A tryptophan sits on a helix of the polyketide cyclase/dehydrase from Alphaproteobacteria, in a greasy patch of leucines and phenylalanines. That patch is the target of an 83-residue helical minibinder. Every complex here is a computed model, and every binding outcome is a prediction rather than a measurement.

Target sequence: MPTNLETLVHIAAPAIAVFARLDDQTRLGAHMERPSPMMGGGRMTFEFDGRRGQAIGSHIKMGGSAFGISLYVDEVVTEREPPRRKAWETVGHPRLLVVGAYRMGFDITPVAGGSDLRVWIAYNLPPGLLGRWLGPFLAPFYAKWCVGQMARDAATYFAQSHSL

Starting binder: VPLTEDEARERFERVFGAFTAAALYVIRNPDVDEDEVRRRVRELLPDLDDDRVEAAARFLYRALAEGDFDPERGVRVFLSLLR

Predicted starting complex, target first:
């Protein structure tokens, strides 16, 4: 059974604007493209199909490294209902360190003064020795960081971009 | 003095990266002893006090080199490094 984590943030912007921002997967995954201590100084880069992750069945591929180890994941969009929600999941065998196959997504609820954004992940541990040794104690922290960064990056963008 | 949200996030990222690097060090070097693990943890987190360095090294050594694996202890050790 996968482990589920989520984060919630209020964004002072209409749901249609929030959805348009987050529907660009490079913006959702910006924390993975930056070298960081979380990645041991490594990073991931994106490769898109012709739909660029913006249609059901579109693929988002990411490759790179962390701690000197090659990483790879292929994701497919499984739900997309503008301006309210989007979901995607891994396909095949992801090559990752602390999580294995996962589903991710976001939900946007219009509220007074803007929108409530929920970013969520449902992940499994990696197979083999990595899943046995690294996953059980590191994966919850990594997964919470991922959804937190996606939510934080979105909230920061709208706070800065809409100050006028 | 309490950390700001940005300082807490930056500390989390450093501690996570260091703990993962130390875990990988033990996995890649199965003949290490606990003192070598402790020195590696100190290298990766030089501002950490001795008690927390010892706790982290002991957990990593017991879990990964000796197979005495307790994920709940791992979580508690990791959280202690964030303070």
């Amino acid at each position: 059974m996968p482990t589920n984590l989520e984060t919630l943030v209020h964004i002072a912007a209409p749901a249609i604007a929030v959805f348009a921002r987050l529907d660009d997967q490079t913006r959702l995954g910006a924390h993975m493209e930056r070298p960081s201590p979380m990645m041991g100084g490594g990073r991931m880069t994106f490769e898109f199909d012709g739909r660029r992750g913006q249609a059901i069945g579109s693929h988002i591929k990411m490759g790179g490294s962390a701690f000197g180890i090659s990483l790879y994941v292929d994701e497919v969009v499984t739900e997309r209902e503008p301006p309210r929600r989007k979901a995607w999941e891994t396909v095949g065998h992801p090559r990752l360190l602390v999580v294995g196959a996962y589903r991710m997504g976001f939900d946007i609820t219009p509220v007074a003064g803007g929108s409530d954004l929920r970013v969520w992940i449902a992940y499994n541990l990696p197979p083999g020795l990595l899943g046995r040794w690294l996953g059980p104690f590191l994966a919850p922290f990594y997964a919470k960081w991922c959804v937190g960064q996606m939510a934080r990056d979105a909230a920061t963008y709208f706070a800065q971009s809409h100050s006028l | 003095v309490p950390l700001t949200e940005d300082e807490a996030r930056e500390r989390f990222e450093r501690v996570f990266g260091a703990f993962t690097a130390a875990a990988l060090y033990v996995i890649r070097n199965p003949d290490v002893d606990e003192d070598e693990v402790r020195r590696r943890v100190r290298e990766l987190l030089p501002d950490l006090d001795d008690d927390r360095v010892e706790a982290a090294a002991r957990f990593l050594y017991r879990a990964l080199a000796e197979g005495d694996f307790d994920p709940e202890r791992g979580v508690r050790v990791f959280l202690s490094l964030l303070r």

Each trial mutates the binder and is compared with the parent sequence, meaning the best design so far.

Q: Binder A63, in helix 3, only grazes target W133. Briefly: A63L and binding?

A: Improves it, by prediction, so A63L joins the parent sequence. Leucine rests against target W133 and F137, probably filling space that alanine leaves empty.

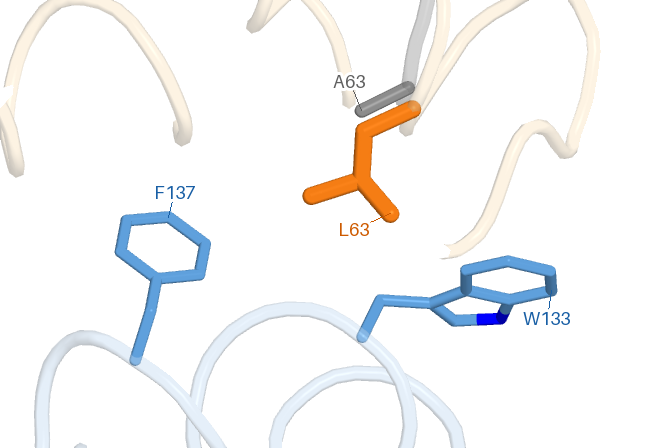
A63L with target W133 and F137, showing the old side chain in gray, the new in orange and target residues in blue. Dashes in these pictures mark polar contacts in a single prediction; the description keeps to bonds found in a majority of the models.

Q: In helix 1, E13 lies against target M38 and hydrogen-bonds to W145, while A23 touches target L134. Does E13R with A23G improve binding, or is it a liability?

A: It's a large predicted liability. No reliable pose emerges, so contacts can't explain it. Charge reversal and a helix-loosening glycine are both suspects.

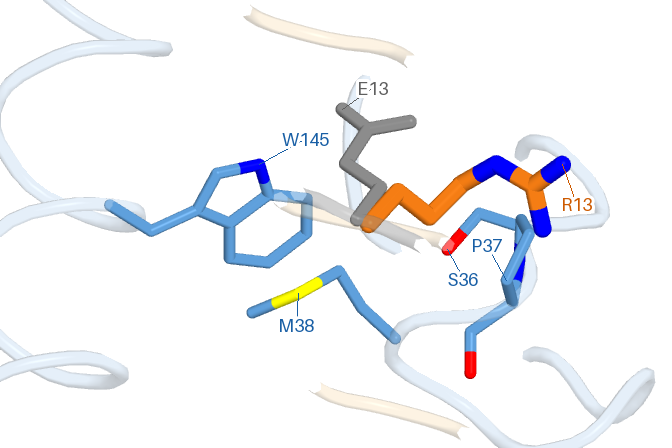
E13R laid onto the parent's pose, with target S36, P37, M38 and W145.

Q: R9 in helix 1 sits against the like-charged target R152, while V53 in helix 3 has no lasting target contact. What happens to affinity with R9Y and V53P?

A: Predicted affinity falls. Tyrosine meets target W145, Q149 and R152 and hydrogen-bonds to the G148 backbone, but proline in a helix may cost more than that gains.

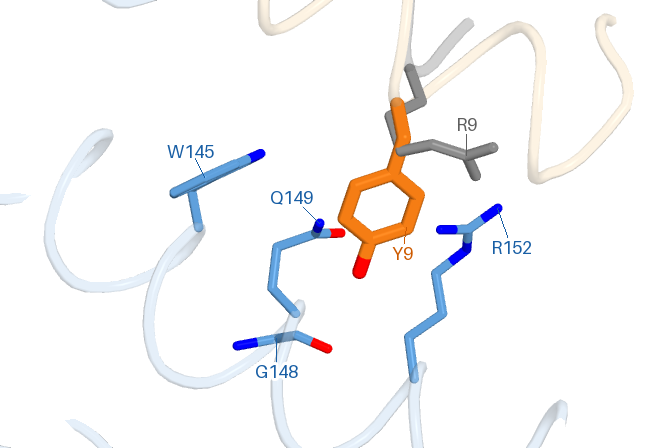
R9Y with target W145, G148, Q149 and R152.

Q: Back to binder E13, which touches target M38 and W145. E13D and binding?

A: Impairs it, in the model. Aspartate loses target W145, instead touching P37 and M38 and hydrogen-bonding to the M38 backbone. Glutamate's extra reach seems to matter.

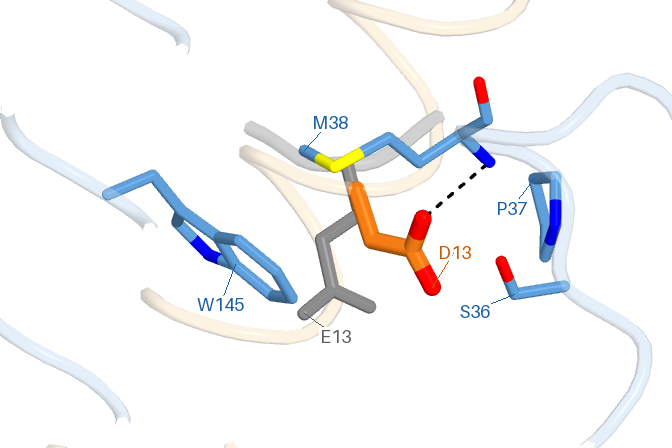
E13D with target S36, P37, M38 and W145.

Q: In helix 1, F16 nestles among target M38, L138, F141 and Y142, and I27 touches target L134. Do F16V and I27R help or hurt?

A: They hurt predicted binding badly. The binder docks differently, with valine against target L130, L134 and L138 and arginine just brushing P136. Shrinking an anchor or charging a greasy contact could each be responsible.

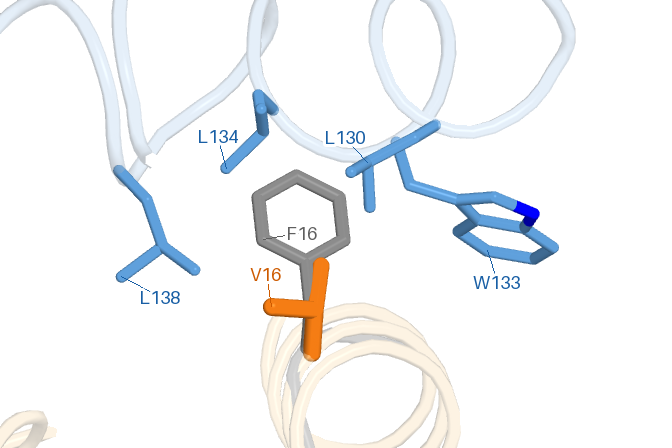
F16V, the old binder laid onto the new pose, with target L130, W133, L134 and L138.

Q: Binder loop residue F69 touches target W133 and P136, and V75 in helix 4 touches target F137 and F141. Where does affinity go with F69E and V75R?

A: Predicted affinity holds about steady. Glutamate makes no lasting contact, while arginine keeps both of valine's partners, perhaps through its hydrocarbon stem. The parent sequence stays.

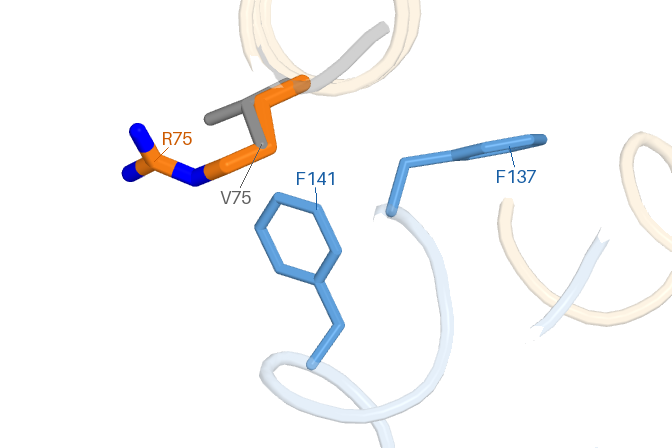
V75R with target F137 and F141.

Q: T20 in helix 1 touches target F67, and the binder's loop residue G67 skims target W133. T20I plus G67K, and binding?

A: Improves it, as computed, and both carry forward. Isoleucine reaches target F67 and L138, and lysine lies along W133. Either added surface could explain the gain, which comes although binder E13 loses its hydrogen bond to target W145.

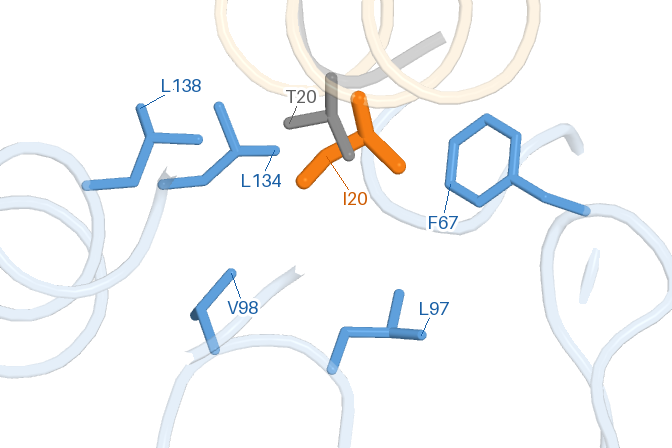
T20I with target F67, L97, V98, L134 and L138.

Q: E5 in helix 1 forms a salt bridge with target R152. Is E5D an improvement or a liability?

A: Neither; it's about neutral in the prediction, and isn't kept. The shorter aspartate hardly reaches target R152, suggesting that the bridge contributes little.

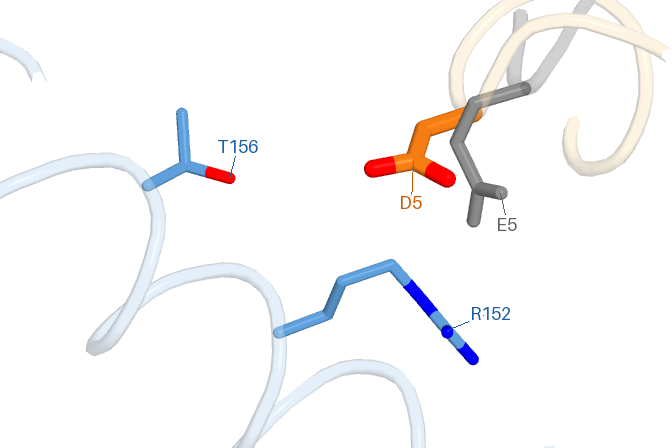
E5D with target R152 and T156.

Q: L60 in helix 3 grazes target L134, and L79 in helix 4 leans on target F141. What happens to affinity with L60F and L79Y?

A: Modelled affinity falls sharply. Tyrosine keeps target F141, while phenylalanine finds no steady partner. Binder L24, R28 and F69 all lose contacts, so the added bulk may disturb how the helices sit.

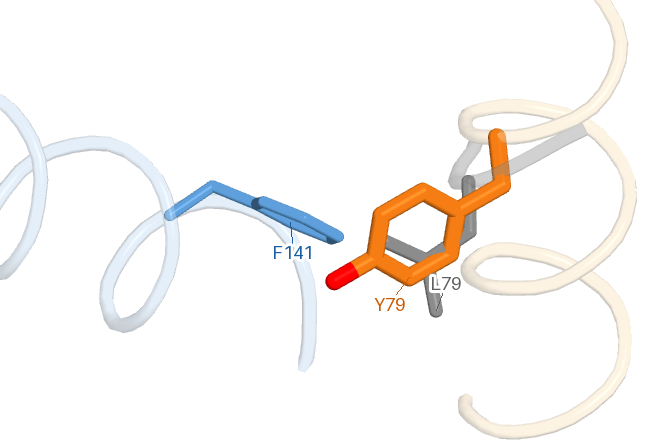
L79Y with target F141.

Q: L24 in helix 1 touches target F67, I69 and L130, and F78 in helix 4 touches target L138 and F141. Briefly: L24V with F78R?

A: Greatly impairs predicted binding. The pose shifts, valine meets target I69 and L97, and arginine holds no stable contact. Lost hydrophobic packing at either position is a plausible cause.

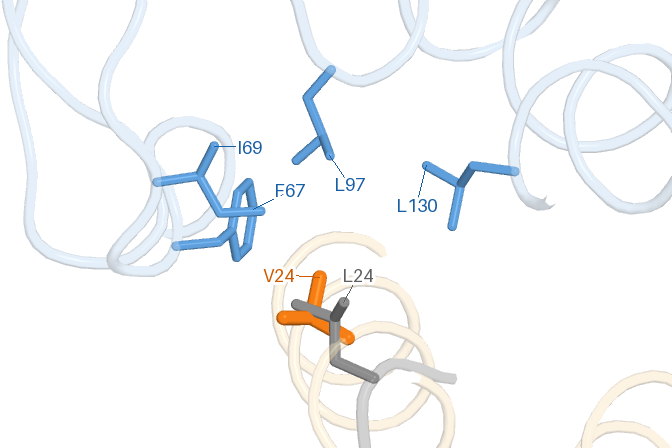
L24V with target F67, I69, L97 and L130.

Q: Binder F16 now sits among target M38, V98, L138 and Y142, and binder L63 rests on target W133. Do F16L and L63A improve binding, or are they a liability?

A: They're a serious predicted liability. Leucine keeps only target M38 and Y142, and alanine scarcely reaches W133. Both smaller side chains probably leave gaps.

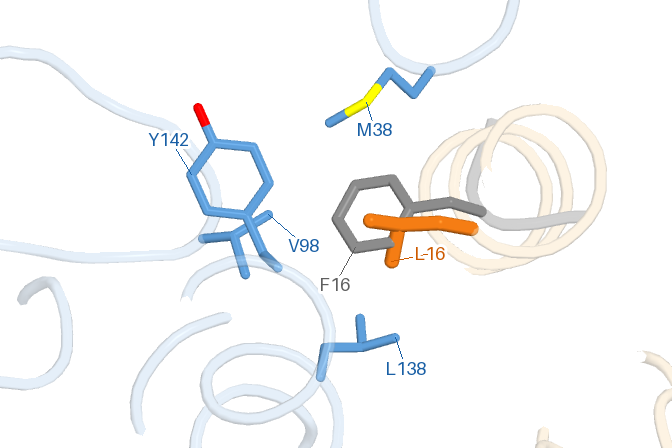
F16L with target M38, V98, L138 and Y142.

Q: Starting from those same contacts, what happens to affinity when F16P accompanies L63A?

A: Predicted affinity drops steeply, with no trustworthy pose to inspect. Proline removes the aromatic ring and likely distorts helix 1, while L63A undoes an earlier gain.

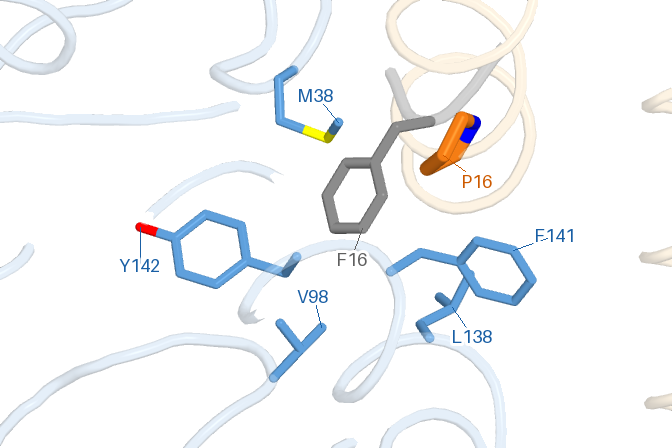
F16P with target M38, V98, L138, F141 and Y142.

Q: F12 in helix 1 touches target M38, F141 and W145, and binder F78 touches target L138 and F141. F12M plus F78L, and binding?

A: Impairs it heavily, by prediction. Methionine keeps only target W145, and leucine only F141. Greasiness alone seems insufficient, with a broad ring needed in at least one position.

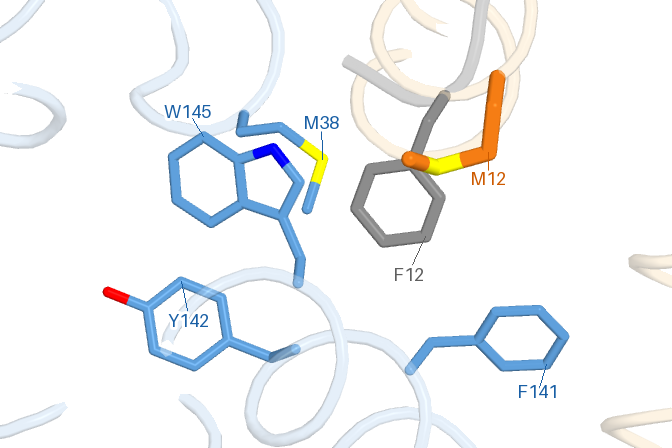
F12M with target M38, F141, Y142 and W145.

Q: L64 in helix 3 now only brushes target W133. Does L64Y help or hinder?

A: It hinders modelled binding. Tyrosine does settle against target W133, but binder R14 loses target P37 and binder L24 loses target L130. Accommodating the ring may cost contacts elsewhere.

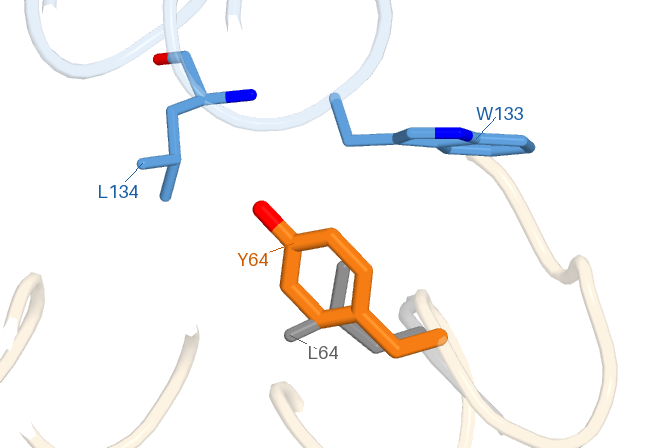
L64Y with target W133 and L134.

Q: Binder E5 pairs with target R152, and binder L24 touches target F67, I69 and L130. How does affinity respond to E5L and L24Q?

A: Computed affinity falls. The salt bridge goes, and glutamine keeps only target F67, hydrogen-bonding to its backbone as binder R28 lets go. Since E5D gives up the bridge harmlessly, the polar glutamine is the likelier culprit.

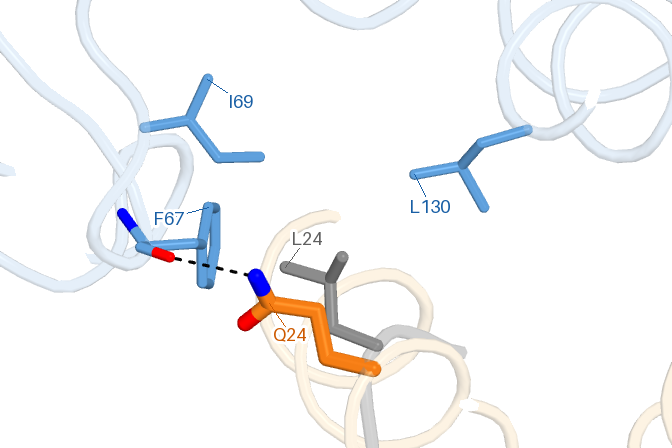
L24Q with target F67, I69 and L130.

Q: Binder E13 lies against target M38 and W145, and binder K67 against target W133. Briefly: E13L with K67L?

A: Strongly impairs predicted binding. Both leucines keep those partners, though binder R9, R14 and L63 lose contacts. That doesn't clearly explain so large a drop.

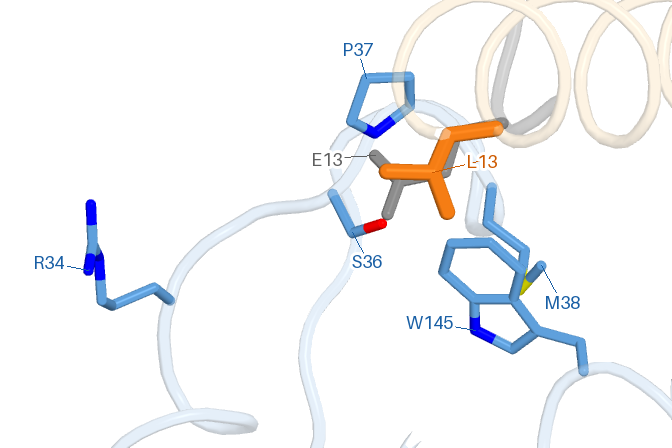
E13L with target R34, S36, P37, M38 and W145.

Q: Binder I20 touches target F67 and L138. Does I20M improve binding, or is it a liability?

A: Neither; it's predicted to be about neutral, so isoleucine stays. Methionine keeps target F67 and trades L138 for L97, V98 and L134, suggesting room for different hydrophobic shapes.

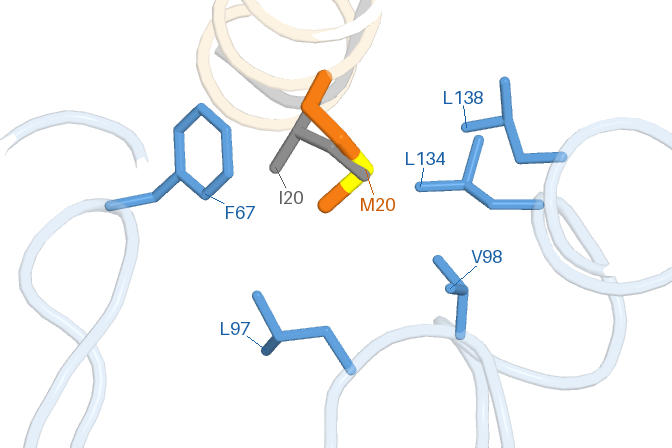
I20M with target F67, L97, V98, L134 and L138.

Q: V26 in helix 1 has no steady contact with the target, and binder V75 touches target F137 and F141. What happens to affinity with V26I and V75A?

A: Predicted affinity rises, and both mutations are kept. Alanine touches only target F141, and isoleucine stays off the interface, so contacts don't explain the gain. Better packing within the binder is one possibility.

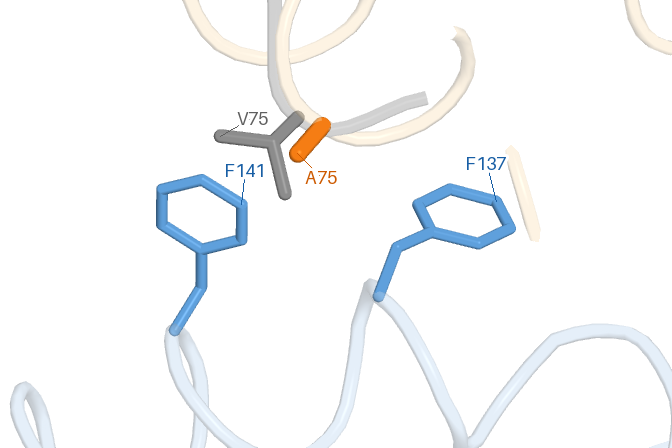
V75A with target F137 and F141.

The best design carries T20I, V26I, A63L, G67K and V75A. It is predicted to bind far better than the start, with a confidently modelled interface.

Final binder: VPLTEDEARERFERVFGAFIAAALYIIRNPDVDEDEVRRRVRELLPDLDDDRVEAAARFLYRLLAEKDFDPERGARVFLSLLR

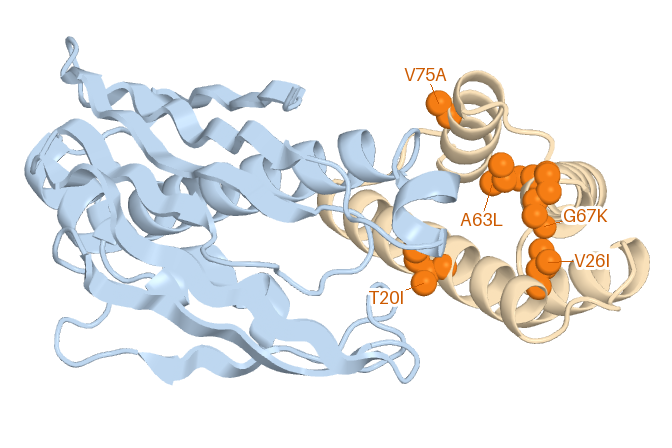
The final complex, with the target in pale blue, the binder in pale orange and side chains that differ from the start as orange spheres.

So what does this target want? The predictions favor a broad hydrophobic face, with binder phenylalanines at 12, 16 and 78 covering the patch around target M38, L138, F141 and W145. They also favor isoleucine or methionine at binder position 20 and leucine at 24 beside target F67, leucine at 63 against target W133, and glutamate at 13 reaching target W145. Lysine at 67, isoleucine at 26 and alanine at 75 belong to favorable pairs, though none is tested alone.

The salt bridge from binder E5 and the ring of binder F69 look negotiable. The predictions disfavor tyrosine at 64, and designs that shrink the aromatic anchors, make position 24 polar, replace E13, or put proline or glycine into a helix, although most of that evidence comes from paired mutations.